# Antibody variants against a DUF1543 domain-containing protein

Target, a bacterial DUF1543 domain-containing protein: MHSLKKENQSGGVNKLKLFLVHTGYYDKKNSDGFYEQHTNIFVIAKSVYEAREKVKQNEEYIDKKMHIDGIKEIINVEGYDLELKKVAKPQEIITYSHHQIRFLKPQ

Starting antibody Fv (heavy chain H: and light chain L:, each numbered sequentially; target residues take no prefix): VH: EVQLVESGAEVKKPGSSVKVSCKASGGTFSRLSISWVRQAPGQGLEWMGRIRVSTGRTRYAQKFQGRVTITADESTSTAYMELSSLRSEDTAVYYCARVILQIVIQLFDYWGQGTTVTVSS VL: QSALTQPASVSGSLGQSVTISCTGTSSDVPFFDYVSWYQQHPGKAPNLMIYDDVRQSGVSNRFSGSKSGNTASLTISGLQAEDEADYYCSSPIPGLKSVFGGGTKLTVL

Predicted starting complex, target first:
Amino acid sequence: MHSLKKENQSGGVNKLKLFLVHTGYYDKKNSDGFYEQHTNIFVIAKSVYEAREKVKQNEEYIDKKMHIDGIKEIINVEGYDLELKKVAKPQEIITYSHHQIRFLKPQ
Amino acid sequence: EVQLVESGAEVKKPGSSVKVSCKASGGTFSRLSISWVRQAPGQGLEWMGRIRVSTGRTRYAQKFQGRVTITADESTSTAYMELSSLRSEDTAVYYCARVILQIVIQLFDYWGQGTTVTVSS
Amino acid sequence: QSALTQPASVSGSLGQSVTISCTGTSSDVPFFDYVSWYQQHPGKAPNLMIYDDVRQSGVSNRFSGSKSGNTASLTISGLQAEDEADYYCSSPIPGLKSVFGGGTKLTVL
């Protein structure tokens, strides 16, 4: 029976995809929680359902009791396909604050 | 490459507390997440909790919730694990480990040498 | 009791292959694509060997990781004496927590 094999072909179903998950939350430290705050979380997943479940394990998502406002699958950008390559050793994302980026200097 | 060096062995009485240190070098401390994992004699590895240094956010295994406190001091590049109300079953080697933490990924890629804590009367 | 179940021990002869299993349930361990494997020699700290199916730097190609359903497997081919050690799987679990399997003692005969 071939139903289990329909996605095993090269370039087939279950290919990893890039998702941008738009989230919202309320933060007591900002406006005493009056205004909803938003952020975007990128996840790698095989489907939008998996992306939804993965984002719920994001540290900030849990800590700030976020909710999902929407999910975008990034198929290509300006006509360029995305190639996803698994690395042996993941690294943390580096964040530069507004203050840091205002005082950047050329190398 | 990150290097983790833990404080020396401790002998403690039941009911007391222990605070183990973990000094990091070879990386940017504020970007690290540090986990604590213990191992009783002849037993397996047991995850206790973690801190993300940049935010101070912690997570604890339910077994240790209320007894464990994990902290970090950026000025000395040192993480700490304090375990209170010690019992004889808390006798173990306590490891600190750098954890790569990205969404669902949690990898313990650099380990301290371990700190032996013996709880006896 | 760990959410990840490993056999307490496995054994194999020099030059043969062994497989160490790590089994969870989808409810306790929903992120099974992210299992990692650690080797621990007596008196030493654990050493990260494999993340999912990706060997870490310096790890022999005799070590491989795989998964099927809710079981991850570590396979060691061409078994050598220095492979005798304790092996642990680890997985993220809900609530930003982690869990280790109970460990497997590998004996090389």

Every structure and every effect on binding described here is a computed prediction, not a measurement.

## H:R50->K and H:R52->K

Gain, loss or no change from H:R50->K with H:R52->K? No change is predicted.

In the parent, H:R52 forms salt bridges with the target's E59 and E92, while lysine keeps only the bridge to E59. H:K50 loses the arginine's faint contact with E59. The link from H:52 to E92 appears dispensable, and the starting design remains the parent.

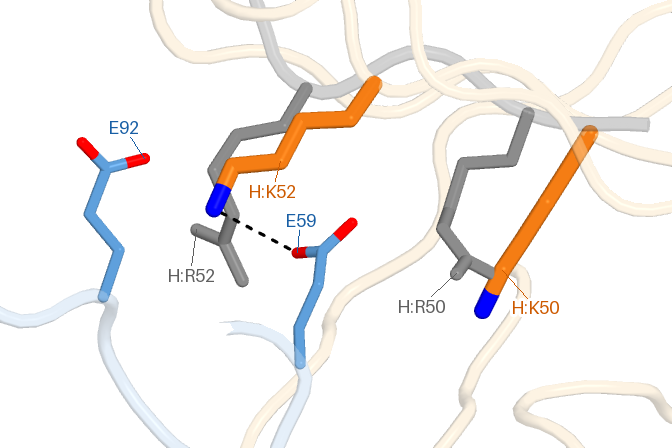
H:R50->K and H:R52->K near E59 and E92, with old side chains gray, new ones orange and target residues blue. The close-ups each come from a single predicted structure, whose polar contacts are dashed; the text follows the consensus of the predictions, so the two can differ.

## H:R31->T and H:R57->S

Assume H:R31->T and H:R57->S are introduced. Is binding predicted to drop? No, it is predicted to stay level.

H:31 only grazes the target in either form. At H:57, serine trades a salt bridge with D63 for hydrogen bonds to E59 and D63, while H:R50 gains a bridge to E59. These exchanges may balance out, and neither mutation is kept.

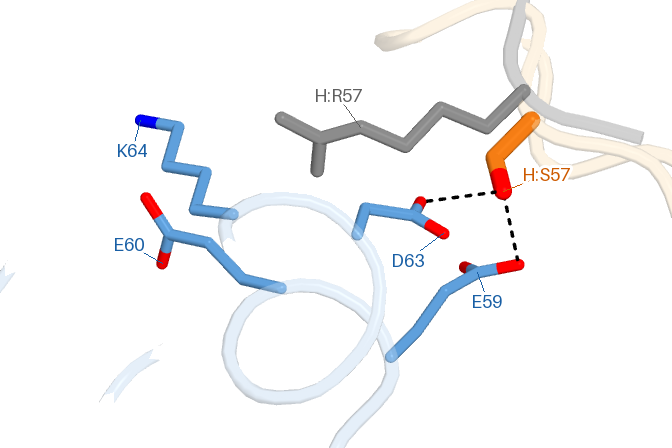
H:R57->S beside the target's E59, E60, D63 and K64.

## L:Y51->W and L:P94->R

Are L:Y51->W and L:P94->R likely to make the binder stickier? Yes, it is predicted to be stickier.

At framework position L:51, tyrosine rests against P90. Tryptophan instead lies against K86 and A88 and hydrogen-bonds to the backbone of V87 and A88, so its larger ring may suit this target loop better. L:94, in CDR-L3, only brushes Q57 before and after. The contacts point to tryptophan, but the pairing leaves the credit unsettled. Both mutations enter the parent.

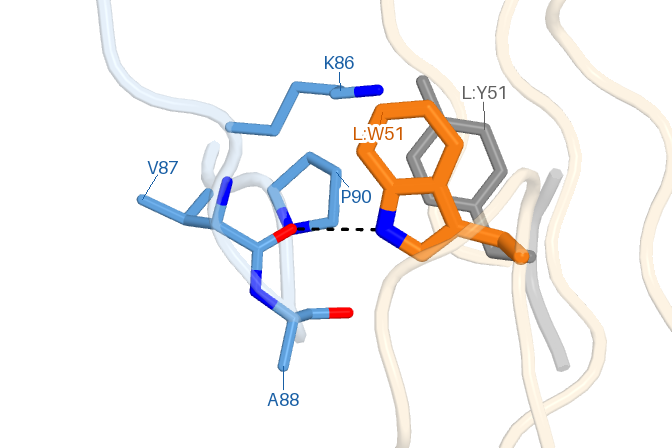
L:Y51->W with the target's K86, V87, A88 and P90.

## L:W51->M

What is the expected affinity change for the L:W51->M variant? A decrease.

Methionine still touches K86 but gives up the packing against A88 and the backbone hydrogen bonds. Nearby, H:L107 loses contact with P90. This lone mutation suggests that hydrophobicity is not enough, and that tryptophan's broad ring and capacity for hydrogen bonding matter. The parent keeps L:W51.

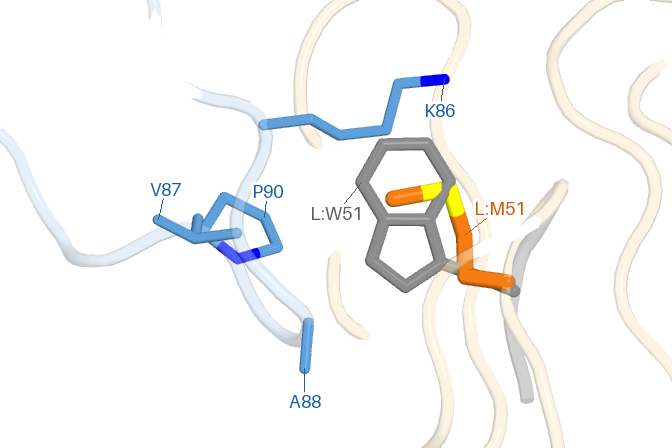
L:W51->M with the target's K86, V87, A88 and P90.

## H:R59->H

Gain, loss or no change from H:R59->H? The prediction is no change.

The shorter histidine loses this CDR-H2 position's salt bridge with D63 and scarcely reaches the target. Meanwhile, H:I103 settles against K54 and N58. Either the bridge contributes little or new packing compensates. The parent stays as it is.

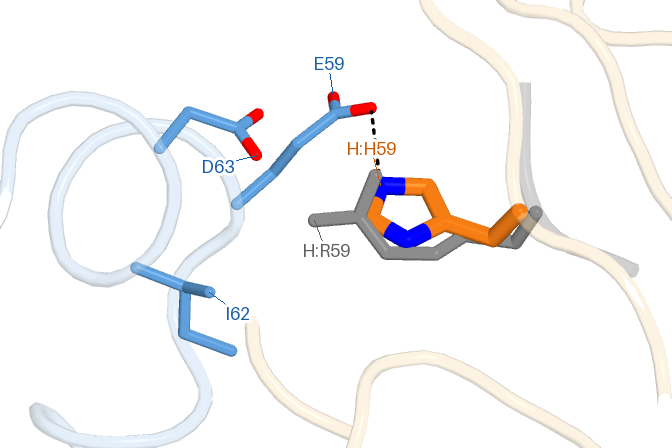
H:R59->H near the target's E59, I62 and D63.

## L:D33->L and L:D52->N

Assume L:D33->L and L:D52->N are introduced. Is binding predicted to drop? Yes, it is predicted to drop sharply.

In the parent, L:D33 in CDR-L1 pairs with K46, despite lying near the acidic E50, and L:D52 in CDR-L2 pairs with K86. The variant lacks both negative charges and cannot be placed reliably on the target, so its contacts are unknown. Lost pairing with the lysines is a plausible cause, though neither mutation is tested alone. Both are discarded.

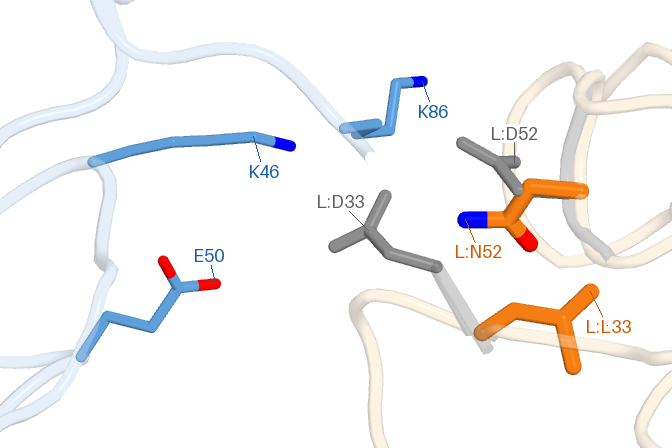
L:D33->L and L:D52->N laid onto the parent's pose, with the target's K46, E50 and K86.

## H:R52->H and H:Q102->I

Are H:R52->H and H:Q102->I likely to make the binder stickier? No, predicted binding is about the same.

Histidine at H:52 gives up the salt bridge to E59, but H:R59 forms one in its place. In CDR-H3, isoleucine replaces a hydrogen bond to the Q91 backbone with packing along P90, Q91 and E92. The trades seem roughly even, and the parent is retained.

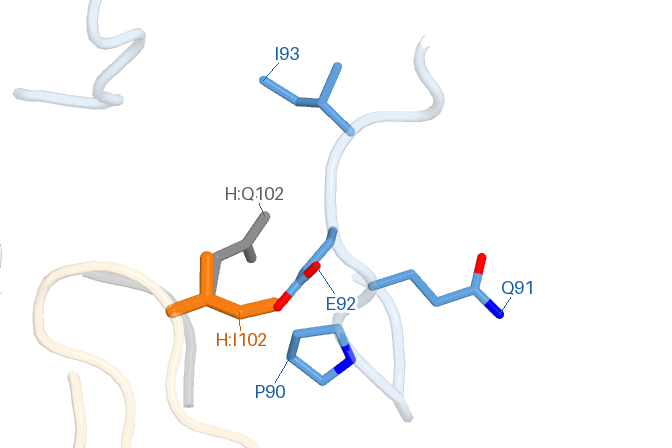
H:Q102->I alongside the target's P90, Q91, E92 and I93.

## H:L107->H and L:Y34->F

What is the expected affinity change for the variant with H:L107->H and L:Y34->F? A large decrease.

The parent's H:L107, in CDR-H3, sits against P90, while L:Y34 in CDR-L1 both lies against K54 and hydrogen-bonds to it. Histidine brings polarity to a nonpolar contact, and phenylalanine lacks tyrosine's hydroxyl. Either could be costly, but the modelled complex is too uncertain to reveal new contacts. Neither mutation is kept.

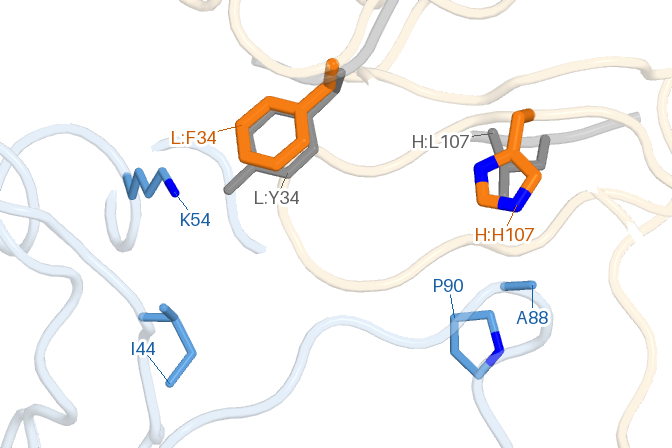
L:Y34->F and H:L107->H with the target's I44, K54, A88 and P90.

## L:F31->W

Gain, loss or no change from L:F31->W? No change in computed binding.

Phenylalanine in CDR-L1 covers E50, E53 and K54, whereas tryptophan covers E53, K54 and Q57. This helical surface appears to accept either aromatic ring, with no reward for extra size. L:F31 stays.

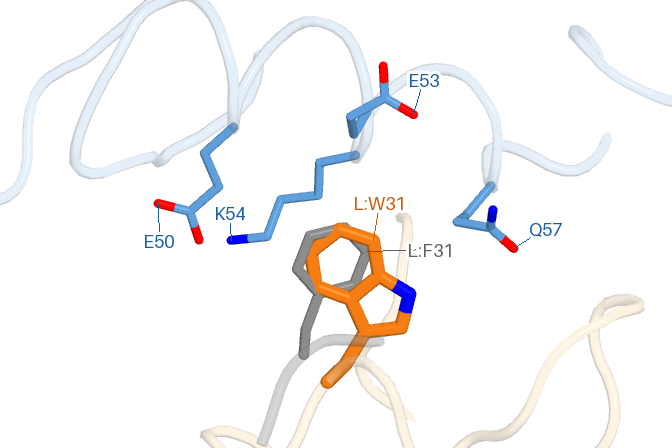
L:F31->W beside the target's E50, E53, K54 and Q57.

## H:L101->G and L:Y34->A

Assume H:L101->G and L:Y34->A are introduced. Is binding predicted to drop? Yes, a steep drop is predicted.

Alanine at L:34 loses both the hydrogen bond and the packing with K54. H:101 has only marginal contact either way, but glycine may loosen CDR-H3, where H:Q102 and H:V104 lose their holds on Q91 and Q57. Both variants that replace L:Y34 fare much worse, which implicates the tyrosine without isolating it. The parent is unchanged.

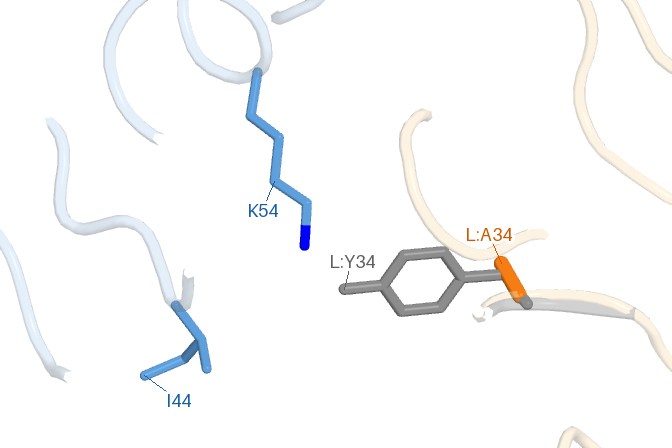
L:Y34->A near the target's I44 and K54.

## H:R52->G and H:Y110->M

Are H:R52->G and H:Y110->M likely to make the binder stickier? No, it is expected to bind much as before.

Glycine removes the salt bridge from H:52 to E59, and methionine in CDR-H3 removes a hydrogen bond to K89. Neither new residue keeps a lasting contact. Those bonds may be minor, or added packing by H:Q102 and H:I103 may offset them. The mutations are not carried forward.

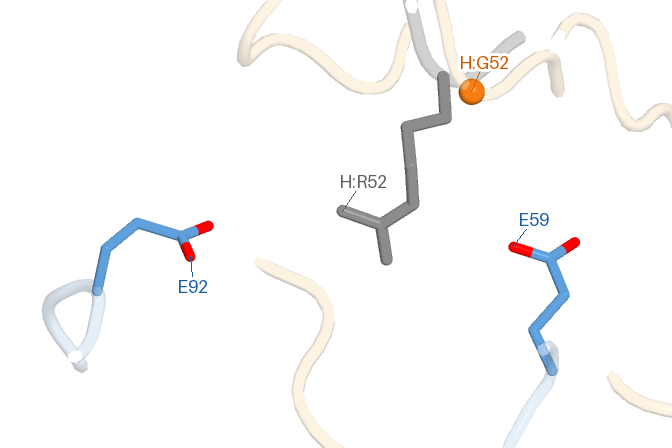
H:R52->G with the target's E59 and E92.

## H:R52->N and H:R57->S

What is the expected affinity change for the variant with H:R52->N and H:R57->S? An increase.

These CDR-H2 positions exchange salt bridges for hydrogen bonds, H:N52 to E59 and H:S57 to E59 and D63. Other arginines take up the charge pairing, H:R50 with E59 and H:R31 with E92. Short polar residues may relieve a crowded positive cluster while still satisfying the target's acids. Because H:R57->S gives no gain alongside H:R31->T, the benefit cannot be assigned to serine alone. This variant becomes the parent.

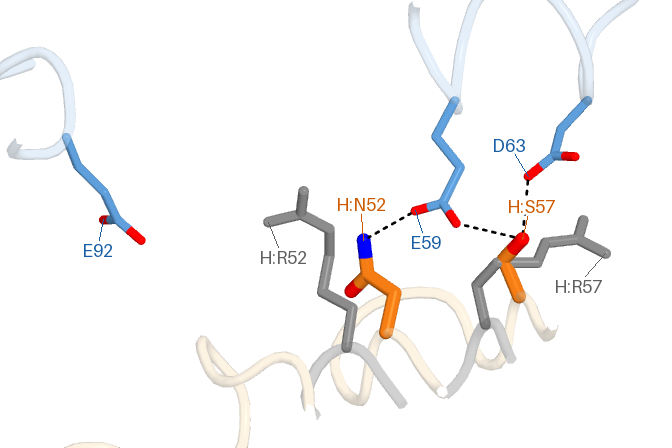
H:R52->N and H:R57->S with the target's E59, D63 and E92.

## H:S57->R and H:R98->D

Gain, loss or no change from H:S57->R with H:R98->D? A predicted loss.

Arginine at H:57 regains its bridge to D63, but serine's hydrogen bonds disappear, as does the bridge from H:R50 to E59. In CDR-H3, aspartate removes a positive charge near K89 without forming a stable contact of its own. The result fits the idea of arginine crowding, although H:R98->D may share the blame. The parent stands.

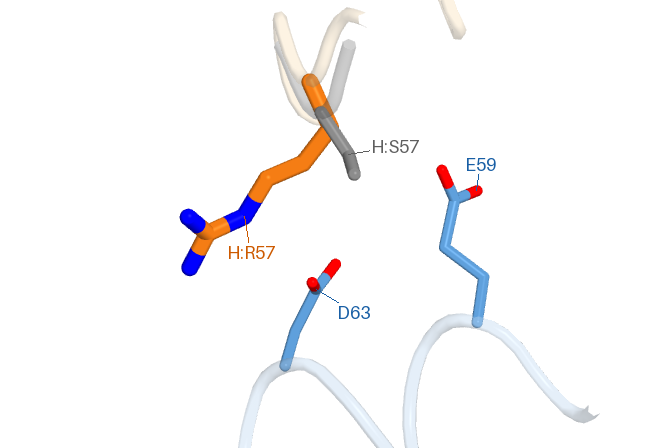
H:S57->R beside the target's E59 and D63.

## H:R31->I and H:R98->D

Assume H:R31->I and H:R98->D are introduced. Is binding predicted to drop? Yes, it is predicted to fall.

Isoleucine in CDR-H1 still touches E92 but cannot replace arginine's salt bridge. H:D98 again finds no steady partner on the target. The lost bridge may explain the decline, but H:R98->D now appears in two weaker variants and could itself be harmful. Both arginines stay.

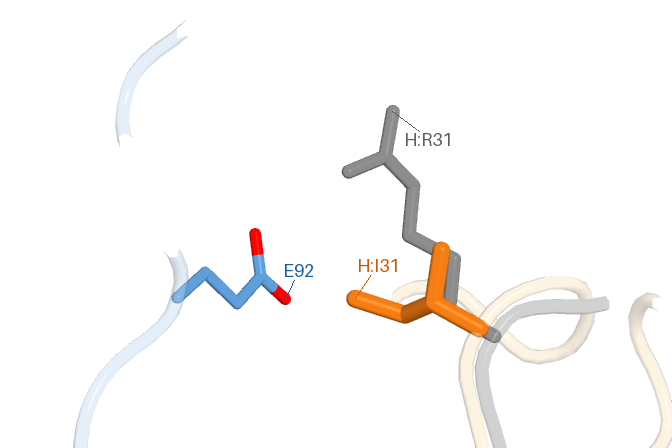
H:R31->I next to the target's E92.

## L:L96->S

Is L:L96->S likely to make the binder stickier? Yes, tighter binding is predicted.

Leucine in CDR-L3 touches Q57, E59 and I62, while serine touches only E59. However, the backbone of neighbouring L:G95 now hydrogen-bonds to Q57, and H:R59 bonds to the E59 backbone. A smaller, polar side chain may let the loop settle better against this largely polar surface. L:S96 joins the parent.

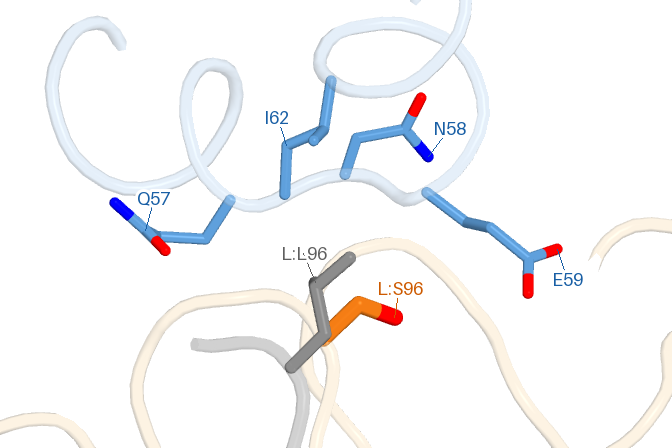
L:L96->S with the target's Q57, N58, E59 and I62.

## L:W51->Y and L:R94->K

What is the expected affinity change for the variant with L:W51->Y and L:R94->K? A decrease.

Tyrosine only skims V87 and A88, losing tryptophan's packing and backbone hydrogen bonds, and H:L107 slips away from P90. Lysine at L:94 keeps the same charge and faint contact with Q57. Given the similar decline with L:W51->M, losing tryptophan is the likelier cause. Neither mutation is kept.

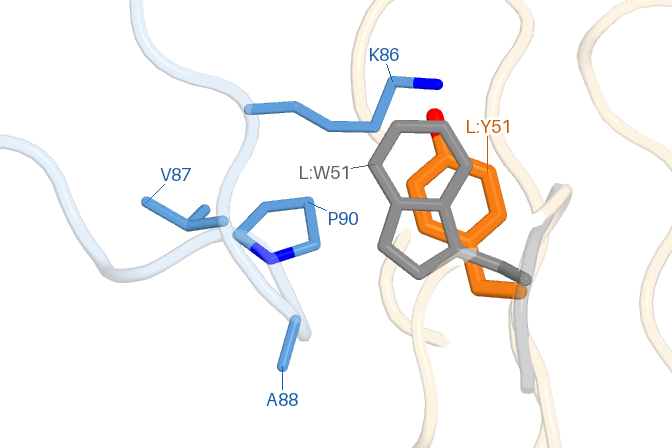
L:W51->Y with the target's K86, V87, A88 and P90.

## The final design

The best design carries H:R52->N, H:R57->S, L:Y51->W, L:P94->R and L:L96->S. It is predicted to bind far better than the start, and its interface is modelled with confidence.

Final sequence: VH: EVQLVESGAEVKKPGSSVKVSCKASGGTFSRLSISWVRQAPGQGLEWMGRINVSTGSTRYAQKFQGRVTITADESTSTAYMELSSLRSEDTAVYYCARVILQIVIQLFDYWGQGTTVTVSS VL: QSALTQPASVSGSLGQSVTISCTGTSSDVPFFDYVSWYQQHPGKAPNLMIWDDVRQSGVSNRFSGSKSGNTASLTISGLQAEDEADYYCSSPIRGSKSVFGGGTKLTVL

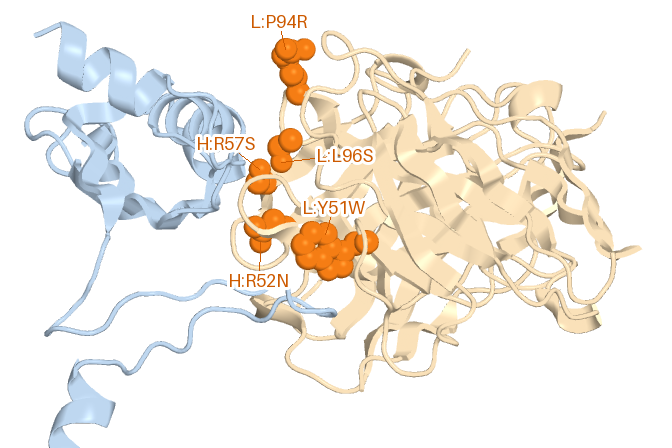
The final complex, with the target pale blue, the binder pale orange and side chains that differ from the start as orange spheres.

## What this target wants from a binder

Along the target loop from K86 to P90, the predictions favor tryptophan at L:51, which combines packing with hydrogen bonds to the backbone. Around it, acidic L:D52 and L:D53 pair with K86, H:D109 pairs with K89, and nonpolar H:I100 and H:L107 cover P90.

Near K46 and K54, they favor an acid at L:33 and tyrosine at L:34, although that evidence comes from paired mutations. Either phenylalanine or tryptophan serves at L:31.

At the acidic patch of E59 and D63, they favor small polar residues at H:52, H:57 and L:96, with arginines at H:50 and H:31 reaching E59 and E92. Individual salt bridges from CDR-H2 often appear replaceable.

The predictions argue against methionine or tyrosine at L:51, and give no support to aspartate at H:98. Above all, they warn against neutralizing L:D33 and L:D52 together, or replacing L:Y34 along with H:L101 or H:L107.